# Mutating a nanobody against a bacterial alpha/beta hydrolase family protein

Target sequence: MFAQLPPALHAALVKEYIAGAIGDRLPPSALDALAAPWLDADGQPAFYRQIAALDPADTRPLVTRLHAVRCRTRIGWGSRDPWLPVAQAYELQAAVPGRPSVVELEGVGHLAPLEDPASVSSAVLTWLAEQEQA

Starting nanobody, numbered sequentially along the chain: QVKLQQSGGGLVQPGGSLRLSCAASESTSGMLFMGWYRQAPGNQRELVATILFRGTELYADSVKGRFTISRDNAKNTVYLQMNNLEPGDTAVYYCNLFKISPEEGPGNYWGQGTQVTVSS

Backbone model:
């Protein structure tokens, strides 16, 4: 059924799906580049196979085992993530031993490394420097 | 399971108007698109109009300027306003919803169909 959607509907849906993850923070050319692999005869069925594979049960067992995490941890999150609200970062903090700190990336959405590579890089490097001093 | 309840339709003269409704039994939050297809006897089902989750509206060329799709999120309902109807609009109209549910994953749902007949 979905592999047979009219090409115009499929293209619009893919672009809205990607744009929904990041809002309007990327230029139109970046959005087009992210969409392009999904628009041809191989890409259209592949897009819907990936959506059909989304299953919360795939990650639920991990949630019940977060108490077993032993490594040093820091949590980074886009403050305006439209798919995964930033409140979930604090739920993760509460579930991981040691209540690792949360770094909110101001104004960043779901695709943080693409949207603001400098802020992500800075947060990682700052954390690594802290580990060397501890 | 989401159920789609369609209403509206019927017999009208050429130039007349009808409004179709489609109400989902559950919240349409998580929808990717919701809209209308139609099927005339002997033809394949074809897209008429759809609205995407960010509000983009798509129309078949044959209905542009005459049909308008709209959405009422509070009622989990989409509407198809059909103006200046022509005999070629005669068909069974099917509501369609594609939605991703956090609990059930992706789902594709169809309404029961409603007949629209444009005849003098």

Every structure here is a computed model, and every binding outcome is a prediction drawn from those models.

## T50→G/L52→I

Problem: How does the binder respond to T50→G/L52→I in CDR2?

Solution: The predicted loss is large, so the start remains the working design. T50 rests against target L9, and L52 against A12, L13 and E16. The candidate has no reliable placement, so neither mutation can be singled out.

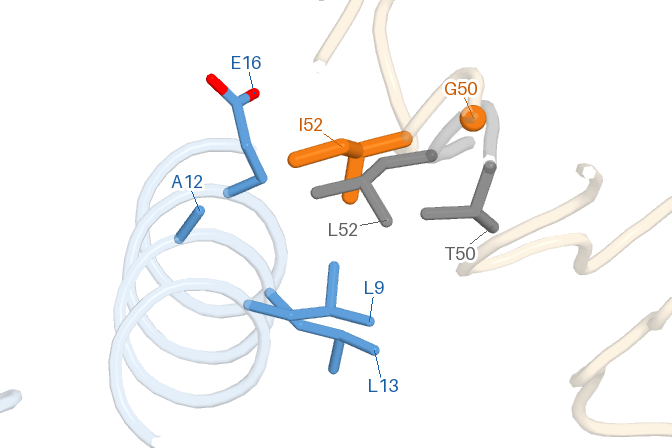
T50→G/L52→I near target L9, A12, L13 and E16, with old side chains gray, new ones orange and target residues blue. Each close-up shows one of several predicted models, with close polar atoms joined by dashes; the discussion ignores those that don't recur across predictions.

## T50→A

Problem: What does T50→A do alone?

Solution: Predicted affinity increases, and this becomes the working design. Alanine only grazes target L9, but binder F33 now reaches L9, F53 reaches L13 and Y37 reaches P6, while some contacts with target Y17 and I51 disappear. A smaller, nonpolar residue may let its neighbors settle against the helix.

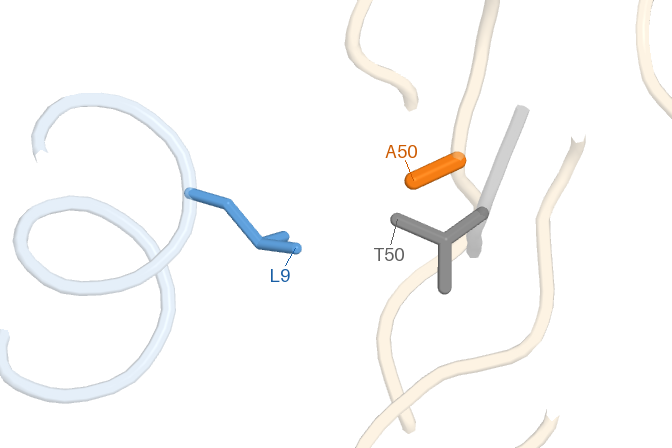
T50→A beside target L9.

## F33→V/G107→Y

Problem: What follows from F33→V in CDR1 with G107→Y in CDR3?

Solution: The candidate is predicted to bind better, and both mutations are kept. Valine gives up target L5 but retains L9 and L13. Binder A50 and L52 gain contact with L9, and M31 with Y17, suggesting that removing the ring allows a closer fit. Position 107 has no consistent contact either way, but its share is not isolated.

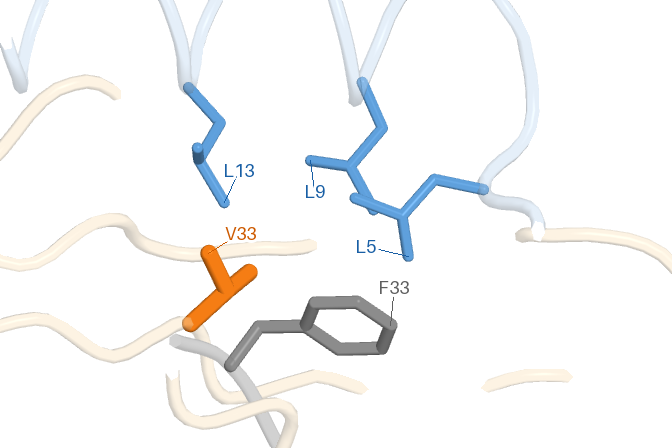
F33→V with target L5, L9 and L13.

## L52→P/I100→A/G105→S

Problem: How does L52→P/I100→A/G105→S fare?

Solution: It is predicted to destabilize the complex greatly and is dropped. Proline loses leucine's contacts with target L9 and L13. Binder position 100 trades L13 and Y48 for Y17, while 105 still skims A52. The binder shifts, and its R54 forms a salt bridge with target E16, which apparently cannot offset the lost hydrophobic contact.

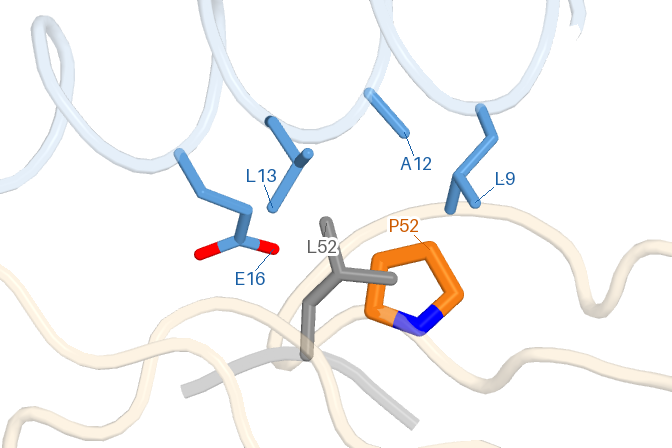
L52→P with target L9, A12, L13 and E16.

## T56→S/E103→G/G105→A

Problem: What is the effect of T56→S in CDR2 with E103→G/G105→A in CDR3?

Solution: This is a predicted gain, and all three enter the working design. Serine preserves threonine's hydrogen bonds to target E16, and position 105 still brushes A52. Binder position 103 loses target P56 and moves its backbone hydrogen bond from L54 to I51. Glycine's flexibility may permit this, though no mutation earns individual credit.

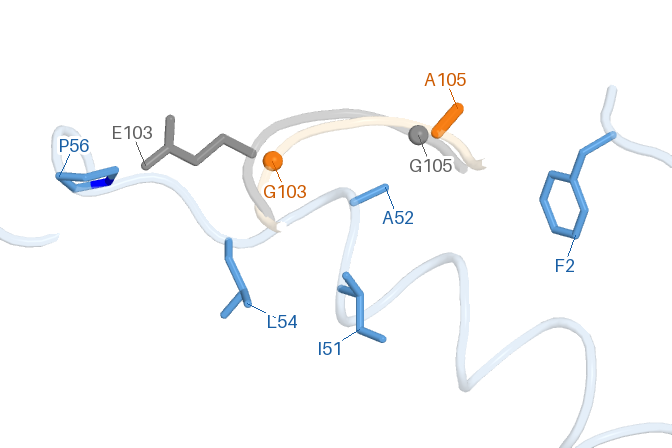
E103→G/G105→A with target F2, I51, A52, L54 and P56.

## S56→A

Problem: What happens when S56→A removes a binder hydroxyl?

Solution: Predicted affinity holds steady, and serine stays. The side-chain hydrogen bond to target E16 disappears, but the backbone bond remains, so the hydroxyl seems dispensable.

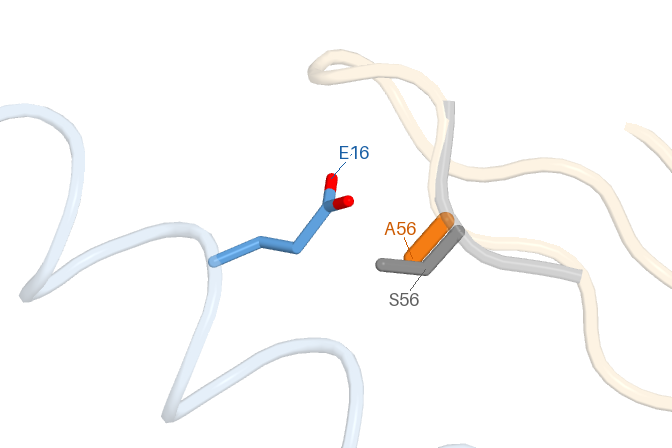
S56→A beside target E16.

## F53→Y/S56→T/N108→D

Problem: Does F53→Y/S56→T/N108→D alter the outlook?

Solution: The model sees little difference, and the working design stands. Tyrosine adds hydrogen bonds to the backbone of target E16 and Y17, and swaps nonpolar contact with Y17 for L13. Threonine engages E16 as serine does, while binder position 108 loses its faint touch on A3. The new bonds may merely replace bonds to water.

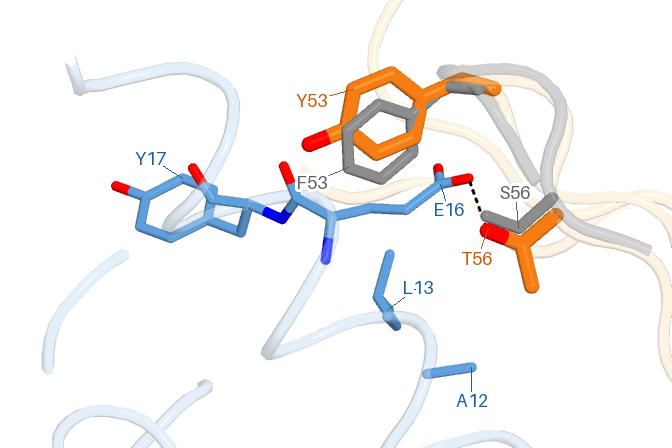
F53→Y/S56→T with target A12, L13, E16 and Y17.

## R54→D

Problem: What comes of reversing a CDR2 charge with R54→D?

Solution: The candidate is far less likely to bind, by the model, and is discarded. Arginine lies along target E16, A19 and G20. Aspartate loses the latter two and puts negative charge beside E16. Repulsion plausibly explains why binder G55 and S56 also lose their backbone bonds to that glutamate.

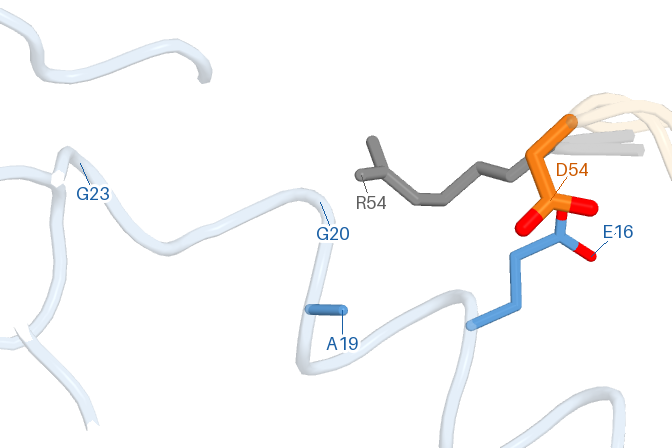
R54→D with target E16, A19, G20 and G23.

## R54→L

Problem: And what of the uncharged R54→L?

Solution: Predicted binding is essentially unchanged, so arginine stays. Leucine loses target G20 but keeps contact with E16 and A19, along with the backbone bond to E16. Positive charge thus appears optional here, and aspartate's harm probably comes from its negative charge.

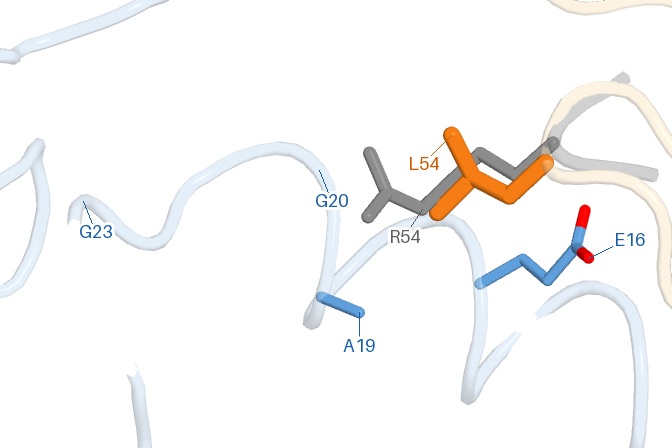
R54→L with target E16, A19, G20 and G23.

## M31→I/I100→L/S101→R

Problem: How does the binder take M31→I/I100→L/S101→R?

Solution: There is no clear predicted gain or loss, and none is kept. Binder position 31 adds target W83 to Y17, position 100 adds Y17 to Y48, and 101 still grazes I51. Touching more aromatic residues does not by itself improve the prediction.

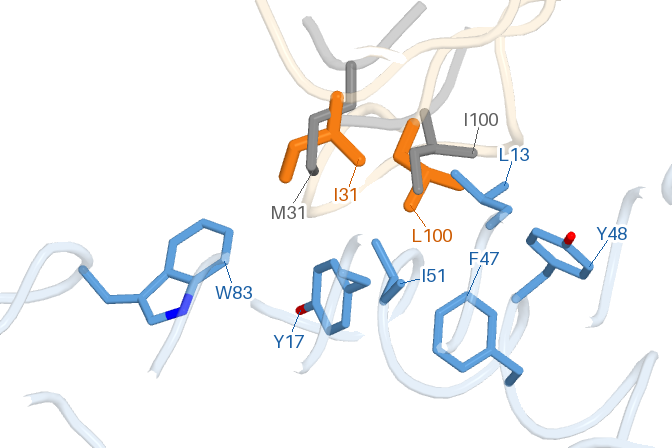
M31→I/I100→L with target L13, Y17, F47, Y48, I51 and W83.

## S101→D

Problem: What does an acid in CDR3, S101→D, do?

Solution: Predicted affinity stays level, and serine is retained. Both residues only brush target I51. This position probably faces solvent, which would explain its tolerance of either charge.

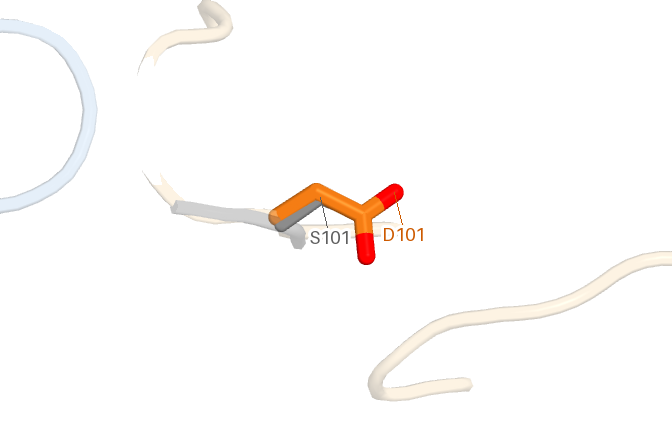
S101→D, with no target residue close enough to be drawn.

## F98→P/E104→L/P106→I

Problem: What results from F98→P/E104→L/P106→I in CDR3?

Solution: Predicted affinity decreases sharply, so the working design is unchanged. Binder F98 spans target L5, L13 and Y48, whereas proline reaches only F2. Position 106 keeps F2 but exchanges Y48 for M1 and A52, and 104 remains marginal. Losing the ring and relocating a proline may both disturb the loop's fit.

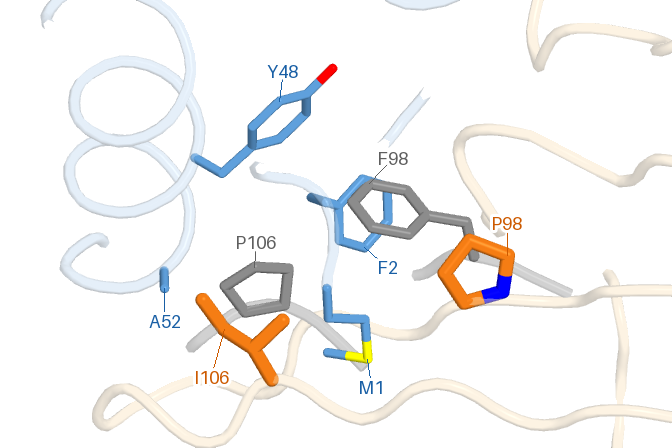
F98→P/P106→I with target M1, F2, Y48 and A52, the old binder laid onto the new pose.

## V33→I/A50→K/R54→L

Problem: How does V33→I/A50→K/R54→L compare?

Solution: It is predicted to bind much worse and is set aside. The model cannot place it with any certainty. Since R54→L is neutral alone, suspicion falls on binder positions 33 and 50, which both meet target L9. A long, charged lysine seems especially ill suited to that nonpolar spot.

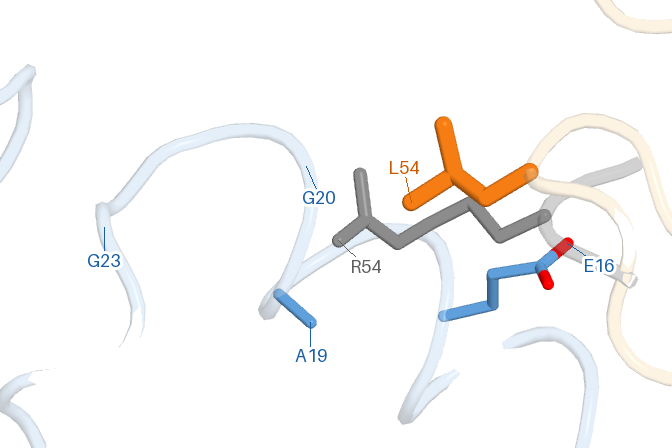
R54→L with target E16, A19, G20 and G23.

## L52→R

Problem: What happens with L52→R, close to target E16?

Solution: The result is a large predicted loss, and leucine stays. No dependable binding arrangement emerges. Although arginine could in principle pair with E16, binder L52 also covers target L9, A12 and L13, a hydrophobic patch likely to resist a bulky charge.

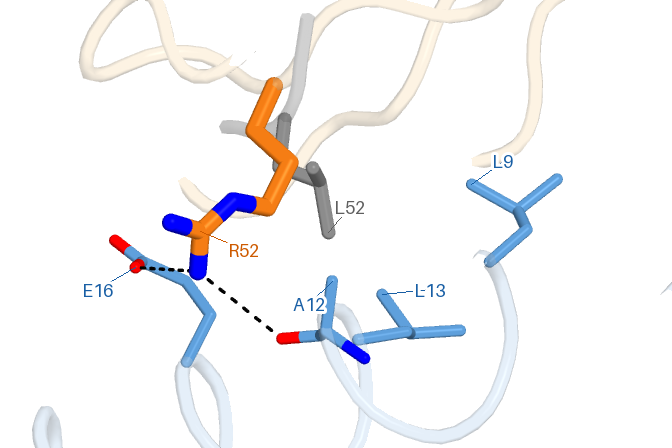
L52→R with target L9, A12, L13 and E16.

## P102→L

Problem: Does P102→L in CDR3 make a difference?

Solution: The candidate is about as likely to bind, by the model, so proline stays. Either nonpolar side chain rests against target L54, and proline's rigidity seems unnecessary.

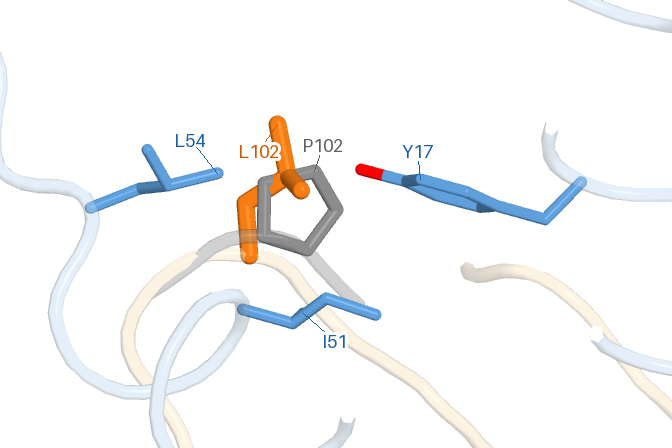
P102→L with target Y17, I51 and L54.

## P102→L/G103→I

Problem: What about P102→L together with G103→I?

Solution: The pair is predicted to destabilize the complex and is not kept. Binder position 103 loses its backbone bond to target I51 and only skims L54 and P56. Position 102 moves to W83, and binder I100 and P106 lose Y48. Because P102→L is neutral alone, the branched isoleucine probably prevents a loop shape that glycine allows.

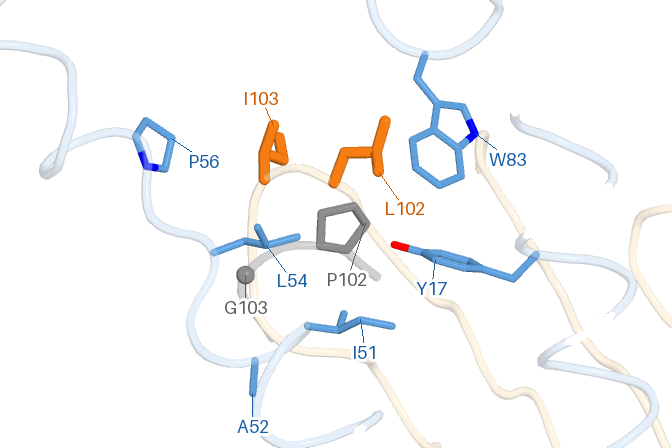
P102→L/G103→I with target Y17, I51, A52, L54, P56 and W83.

## The final design

The best design carries F33→V/T50→A/T56→S/E103→G/G105→A/G107→Y. It is predicted to bind far better than the start, with moderate confidence in the modeled interface.

Final sequence: QVKLQQSGGGLVQPGGSLRLSCAASESTSGMLVMGWYRQAPGNQRELVAAILFRGSELYADSVKGRFTISRDNAKNTVYLQMNNLEPGDTAVYYCNLFKISPGEAPYNYWGQGTQVTVSS

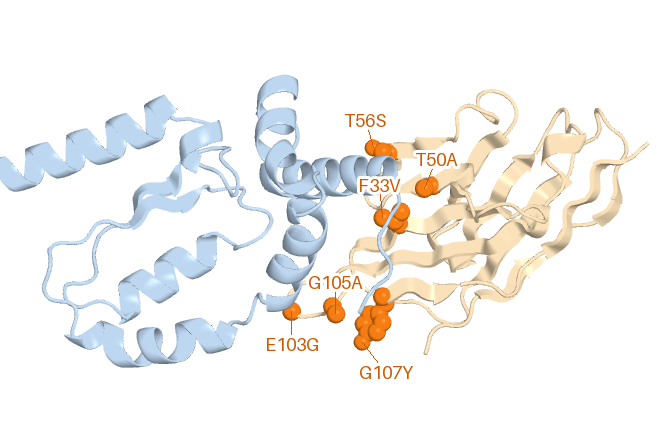
The whole final complex, with the target pale blue, the binder pale orange and side chains that differ from the start as orange spheres.

## What this target wants

The predictions favor a close, nonpolar fit over target L9, A12 and L13: a small alanine at binder position 50, a compact valine at 33 and leucine at 52. Target E16 receives backbone hydrogen bonds from binder residues 53 to 56. The hydroxyl at 56 appears optional, and 54 accepts arginine or leucine.

In CDR3, the models favor keeping F98, an aliphatic residue at 100 and P106 around target Y48, with glycine at 103 bonding to the backbone of I51. Binder positions 31, 101 and 102 tolerate the substitutions tried.

The predictions argue against an acid at binder position 54, arginine at 52 and a bulky, branched residue at 103. Lysine at 50 and proline at 52 or 98 also look risky, though each appears only alongside other mutations.